Client: The target is a pyridoxamine 5'-phosphate oxidase N-terminal domain-containing protein from Actinomycetes, with this sequence: MTGLTDDARRLAKGRNFASLTTLRADGSPTAQVMWVDCDDEHILINTEVHRLKYRHMRRDPRVAVLIIDQENPYSYAEIRGEVVEFILGPPARAHIDELSEKYFGRPYIAEQIESERVICRIRPATAPAGKTTA

The starting binder is an antibody Fv: VH: QVQLVQSGAEVKKPGASVKVSCKASGYDFLRKYLHWVRQAPGQGLEWMGRIFPSVGVTKYAPRLQDRVTMTRDTSTSTVYMELSSLRSEDTAVYYCARLEIDLRYGSVTFRYWGQGTTVTVSS VL: DVVMTQSPLSLPVTLGQPASISCKSSQSLLYSNGDNYLNWFQQRPGQSPRRLIYKASNRDSGVPDRFSGSGSGTDFTLKISRVEAEDVGVYYCMQTYEDPYTFGQGTRLEIK

In silico complex, binder last:
Amino acid sequence: MTGLTDDARRLAKGRNFASLTTLRADGSPTAQVMWVDCDDEHILINTEVHRLKYRHMRRDPRVAVLIIDQENPYSYAEIRGEVVEFILGPPARAHIDELSEKYFGRPYIAEQIESERVICRIRPATAPAGKTTA
Amino acid sequence: QVQLVQSGAEVKKPGASVKVSCKASGYDFLRKYLHWVRQAPGQGLEWMGRIFPSVGVTKYAPRLQDRVTMTRDTSTSTVYMELSSLRSEDTAVYYCARLEIDLRYGSVTFRYWGQGTTVTVSS
Amino acid sequence: DVVMTQSPLSLPVTLGQPASISCKSSQSLLYSNGDNYLNWFQQRPGQSPRRLIYKASNRDSGVPDRFSGSGSGTDFTLKISRVEAEDVGVYYCMQTYEDPYTFGQGTRLEIK
């Protein structure tokens, strides 16, 4: 069925970095390296509301997320999808602490926060007929 | 399903130590904070501290930090809370609880609790 | 740390009558998005706490609609419109606005 594959879930839950591609106002792509997480059906990206990537996603929710296995760069997952929800407040603040523990082994350093944290919930594109034609 | 199963009741003398265990199952043990909360008879809930199991980083309530130690065993998905130099005021039910970030409802809370462990300190 | 203060600490209620519990915080729990990060828990005798209300006014799944929460900023209220025998227990407010998360002292609800 549609949703996250087992490989995408494994890579997003692991200590792997993601490339998040968003669309600028003129439709051109831009990419940033991000920490990544997932729930059962969504990729989760935590960022700040002042960042251009947040503003890009607010205007045009289409994104691509490429997660590369840190131990084997030939193992990766691409998730094409759309941001369906932005979550602010204490949930986002608590989530960046959990991410910081995953990647750095400590809570997120509060002095490095420049604006509100936000969780971007990314729904993977449905399994298209193109899976068999691409 | 998420379960937190604690060790059994303990009776201790003043000055002794107690070590309570909390075995977790049904979720990724390494990626979620576990907290300890206690409740003395007729009293409210008191937060004692938390641990992040993958690396073992802890934070303790200032009032207890000289006497409390939290550890974990990643091979058994178990956290431990040890309270030393016990006093009669430490008589309480001790709970482990898992922090949950519930994205569907946009909340942070303790949804999952262990069954509680009664520690009685008497001479 | 955020101090949470409940009143009353003891609440005897006649079956079928309403009950009301107050919770006050030492600082605002209102976030810039309009949400208040205040939870209410019920602890029945011999049981672990159970969440009733999140974000001040939202009932958790499976919680009867006779329970309602209200308030904003520093002043919050839990109401039970018609108390039933199964409602006996201790009720706590808890803030999750900032770490460490803290509880009120509890309100013991009893049937008189």

What does the site look like?

Consultant: It centres on a helical stretch of the target, running from the nonpolar Pro90, Pro91 and Ala94 to the charged Glu98, Glu101 and Lys102. Neighbouring strands supply Leu44, Ile87, Ile119 and Arg121, and loops add Gly89, Gly105, Pro107 and Glu116. Numbering is sequential along each chain, including VH and VL. All structures and outcomes here are computed predictions rather than measurements, and real binding may differ.

Client: What happens with VH lysine 32 to glutamine together with VL tyrosine 37 to methionine?

Consultant: The pair scores far below the starting design, which remains the incumbent. Originally, VH Lys32 in CDR-H1 forms a salt bridge with target Glu98, and VL Tyr37 in CDR-L1 rests against target Pro90 and Pro91. The variant cannot be placed reliably, so its contacts are unknown. Glutamine gives up the positive charge, and methionine the flat ring that suits proline. Either could matter, and this step cannot separate them.

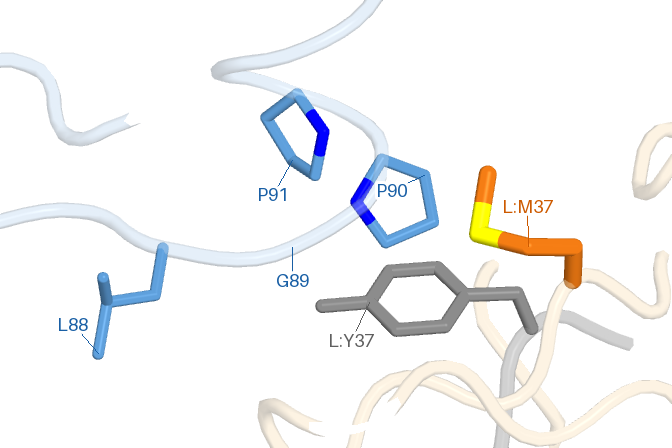
VL tyrosine 37 to methionine, overlaid on the earlier pose near target Pro90 and Pro91, with the old side chain gray, the new one orange and target residues blue. These views use one predicted model apiece and draw its polar contacts as dashes; the discussion ignores those that don't recur across predictions.

Client: And VH leucine 103 to aspartate?

Consultant: That is predicted to destabilize the complex severely and is dropped. VH Leu103 in CDR-H3 nestles against target Leu44, Ile87 and Arg121, while the aspartate variant has no dependable pose. Although an acid might seem a match for that arginine, the patch is largely hydrophobic, and burying a charge there is probably costly.

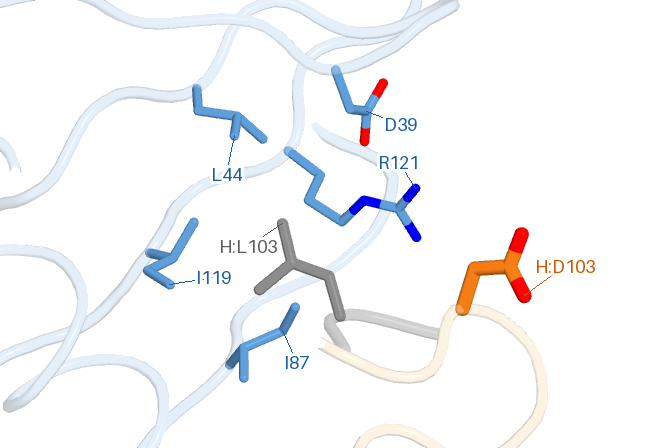
VH leucine 103 to aspartate, overlaid on the earlier pose beside target Leu44, Ile87, Ile119 and Arg121.

Client: How does VL threonine 96 to serine fare?

Consultant: It ranks higher and becomes the incumbent. This CDR-L3 residue only grazes target Pro90, before and after. Elsewhere, VH Val108 gains contact with target Ala94. Removing a methyl group may let the neighbouring loops settle differently, but the contacts at the mutated position do not explain the gain.

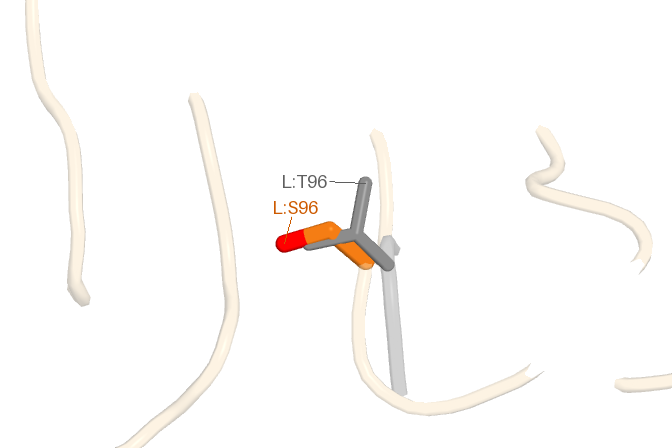
VL threonine 96 to serine, with no target residue near enough to draw.

Client: What about VL tyrosine 101 to phenylalanine?

Consultant: It underperforms in silico, so tyrosine stays. VL Tyr101 in CDR-L3 brushes target Ala94, whereas phenylalanine has no persistent contact with the target. The only chemical difference is the hydroxyl, which might help organize the binder's own loops. So faint a contact leaves the reason uncertain.

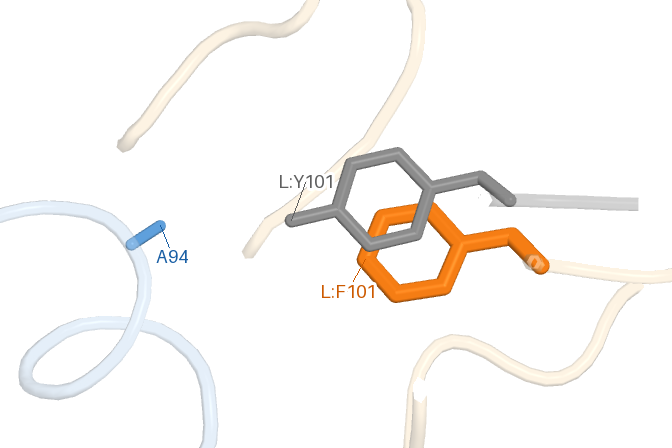
VL tyrosine 101 to phenylalanine, shown with target Ala94.

Client: What does VL serine 32 to threonine do?

Consultant: It scores about level with the incumbent and is not carried forward. VL Ser32 hydrogen-bonds to target Glu116, which threonine only just reaches, and the contact of VH Val108 with target Ala94 also goes. This hydrogen bond seems to add little, perhaps because water can satisfy the same groups.

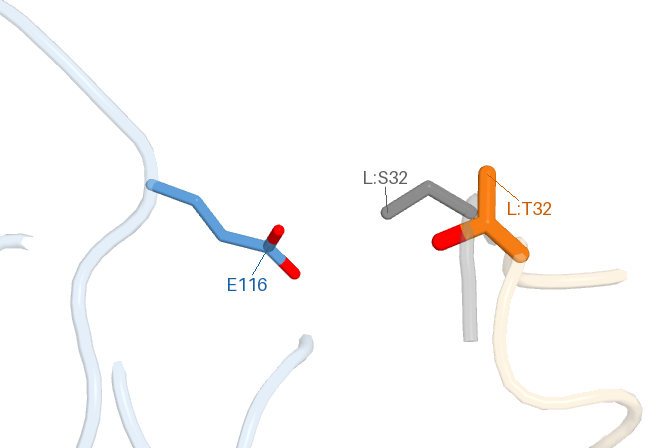
VL serine 32 to threonine, beside target Glu116.

Client: And VH valine 55 to serine?

Consultant: That is a predicted gain, and the variant takes over as incumbent. VH Val55 in CDR-H2 lies against target Gly105. Serine keeps that contact and adds a hydrogen bond to target Glu101. Meanwhile VH Phe52 picks up target Glu98, and VH Val108 loses target Ala94. The likely benefit is a small hydroxyl donor beside a carboxylate, to which valine's side chain has nothing to offer.

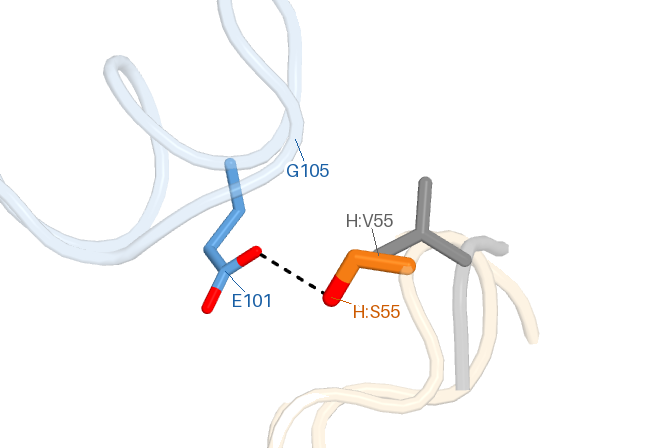
VH valine 55 to serine, with target Glu101 and Gly105.

Client: What comes of VH arginine 31 to methionine combined with VH valine 57 to serine?

Consultant: Together they are predicted to stabilize the complex greatly, and both enter the incumbent. VH Arg31 hydrogen-bonds to the backbone of target Lys13 and leans on target Lys102, bringing positive charges close together. Methionine keeps the Lys102 contact without the charge or the hydrogen bond. At VH 57, valine's contact with target Pro107 gives way to a serine hydrogen bond with target Glu101. VH Val108 also regains target Ala94, while VL Tyr31 loses its packing against target Glu116. Either charge relief or the new hydrogen bond could be responsible, and this step alone cannot say which.

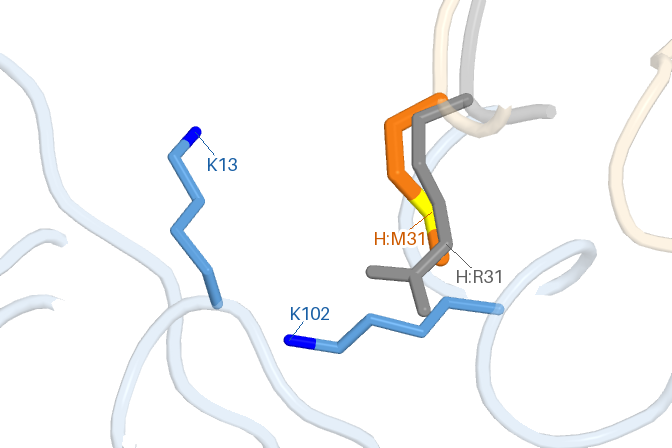
VH arginine 31 to methionine, near target Lys13 and Lys102.

Client: What if VH methionine 31 goes back to arginine?

Consultant: The ranking is essentially unchanged, and methionine stays. Arginine recovers the hydrogen bond to the target Lys13 backbone and, like methionine, contacts target Lys102. Since this variant still carries VH Ser57, it points to that serine as the main source of the previous gain, plausibly through its bond to target Glu101.

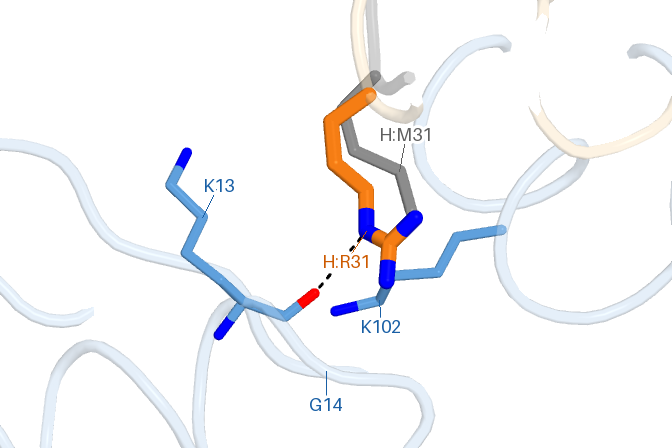
VH methionine 31 to arginine, with target Lys13, Gly14 and Lys102.

Client: How about VH tyrosine 105 to leucine?

Consultant: It brings neither a predicted gain nor a loss, and the incumbent stands. Neither side chain engages the target consistently. Even in CDR-H3, a residue can have little direct part in the interface.

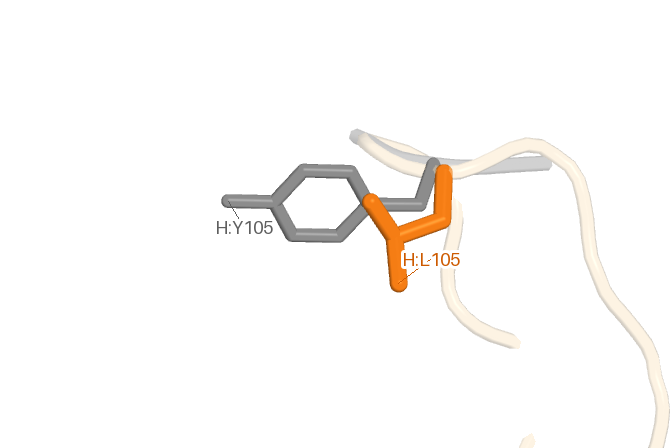
VH tyrosine 105 to leucine, with no target residue within drawing range.

Client: And VH leucine 30 to threonine?

Consultant: It ranks alongside the incumbent and is not kept. Neither residue at this CDR-H1 position makes lasting contact with the target. Nearby VH Tyr33 adds a contact with target Asp97, without evident benefit.

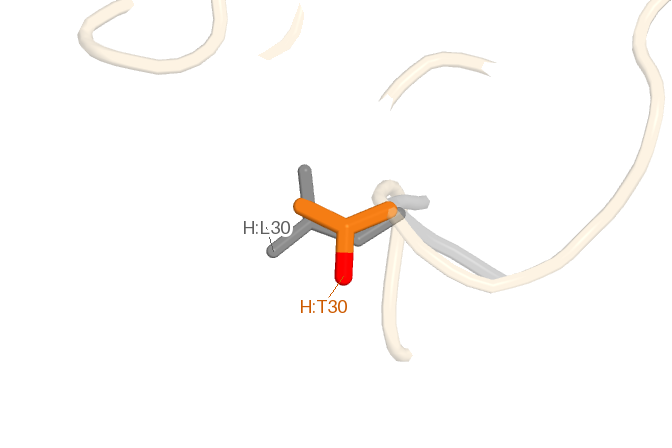
VH leucine 30 to threonine, with no target residue close enough to show.

Client: What is the effect of VH tyrosine 33 to methionine?

Consultant: A large predicted loss, so tyrosine is retained. VH Tyr33 sits against target Glu98 and Glu101 and hydrogen-bonds to the latter, while methionine holds no steady contact. The surroundings shift as well. VH Ser57 loses its bond to target Glu101, VH Phe52 trades target Glu98 for Pro107, and VH Val108 leaves target Ala94. A new hydrogen bond from VH Ser54 to target Glu101 and added packing of VH Lys32 against target Glu98 do not compensate. Tyrosine's rigid ring and hydroxyl probably anchor this region in a way flexible methionine cannot.

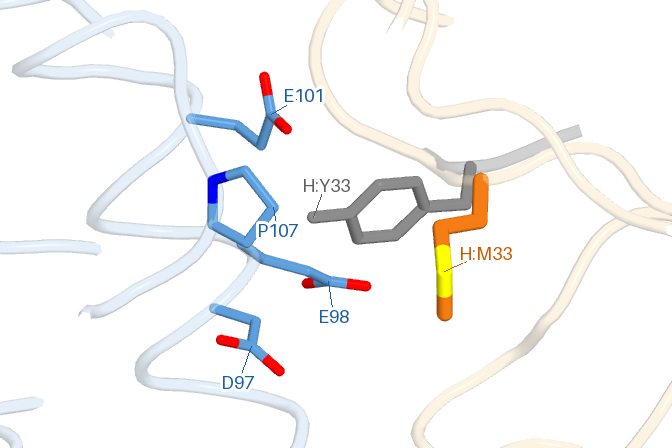
VH tyrosine 33 to methionine, among target Asp97, Glu98, Glu101 and Pro107.

Client: Where does VL tyrosine 31 to glutamate land?

Consultant: It performs about equally in silico, and the incumbent is unchanged. VL Tyr31 covers target Leu88, Gly89 and Pro90, with hydrogen bonds to the Gly89 backbone and to target Glu116. Glutamate keeps contact with Gly89 and Pro90, but loses the hydrogen bonds and puts a like charge near Glu116. VL Tyr97 newly meets target Pro90 and may compensate, though the contacts do not fully explain the tolerance.

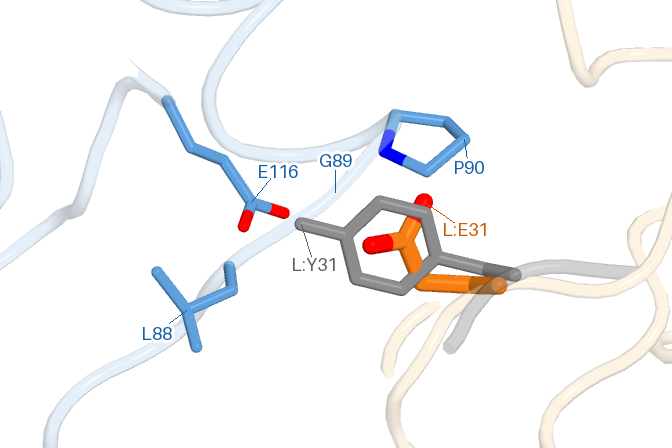
VL tyrosine 31 to glutamate, with target Leu88, Gly89, Pro90 and Glu116.

Client: And VH methionine 31 to serine?

Consultant: It scores much the same and is not adopted. Methionine's contact with target Lys102 is replaced by a glancing one with target Glu98, and VH Tyr33 gains target Asp97. With arginine, methionine and serine all ranking alike, this position appears fairly indifferent to size or positive charge.

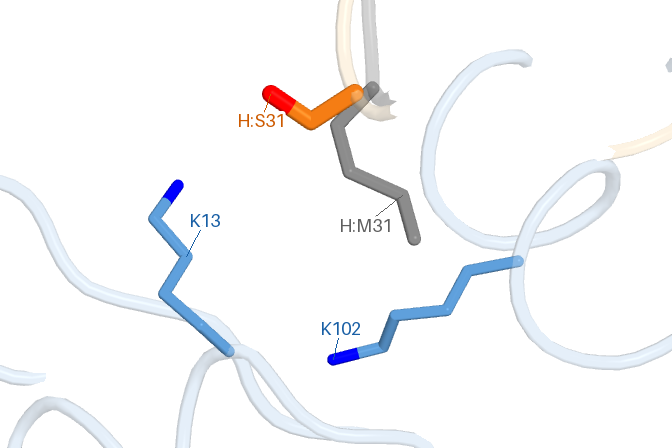
VH methionine 31 to serine, near target Lys13 and Lys102.

Client: What happens with VH phenylalanine 52 to glutamate?

Consultant: It ranks far lower and is discarded. VH Phe52 in CDR-H2 lies across target Glu98 and Glu101, and the variant yields no trustworthy pose. The mutation presumably both removes a broad packing surface and sets a negative charge against an acidic patch.

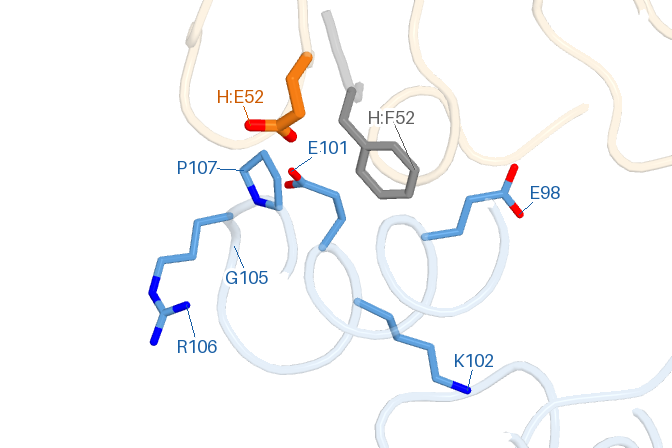
VH phenylalanine 52 to glutamate, with target residues including Glu98, Glu101, Lys102 and Pro107.

Client: Which design ranks highest overall?

Consultant: The one combining VL threonine 96 to serine, VH valine 55 to serine, VH arginine 31 to methionine and VH valine 57 to serine. It scores far above the start and has a confidently predicted interface. Its sequence is: VH: QVQLVQSGAEVKKPGASVKVSCKASGYDFLMKYLHWVRQAPGQGLEWMGRIFPSSGSTKYAPRLQDRVTMTRDTSTSTVYMELSSLRSEDTAVYYCARLEIDLRYGSVTFRYWGQGTTVTVSS VL: DVVMTQSPLSLPVTLGQPASISCKSSQSLLYSNGDNYLNWFQQRPGQSPRRLIYKASNRDSGVPDRFSGSGSGTDFTLKISRVEAEDVGVYYCMQSYEDPYTFGQGTRLEIK

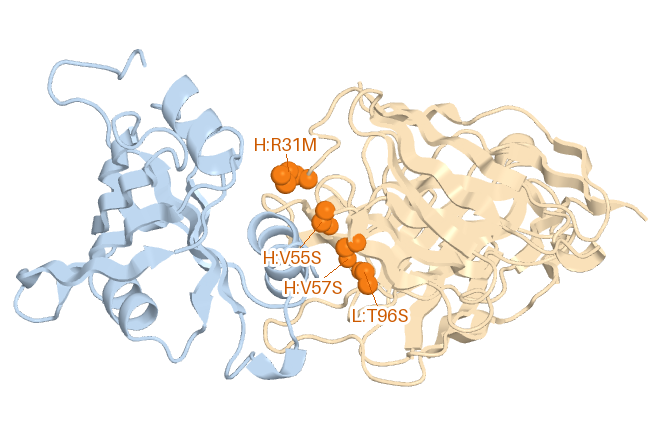
The whole final complex, with the target pale blue, the binder pale orange and side chains that differ from the start as orange spheres.

Client: So what does this target want from a binder?

Consultant: Around target Glu98 and Glu101, the predictions favor aromatic rings and hydroxyl donors: VH Tyr33 and Phe52 for packing, with VH Tyr33, Ser55 and Ser57 hydrogen-bonding to Glu101. On the nonpolar side, they favor a hydrophobic residue at VH 103, where leucine meets target Leu44, Ile87 and Ile119 in the final model. VH Ile101 and Val108 cover the area around target Pro91 and Ala94, though no mutation tests them.

The positive VH Lys32 opposite target Glu98 and the aromatic VL Tyr37 on the target prolines are supported only as a pair. At the fringe, serine is favored at VL 96 and tyrosine at VL 101, for unclear reasons. VH 30, 31 and 105 and VL 31 and 32 tolerate the substitutions tried. The predictions argue most clearly against an acid at VH 52 or VH 103, and against giving up the tyrosine at VH 33.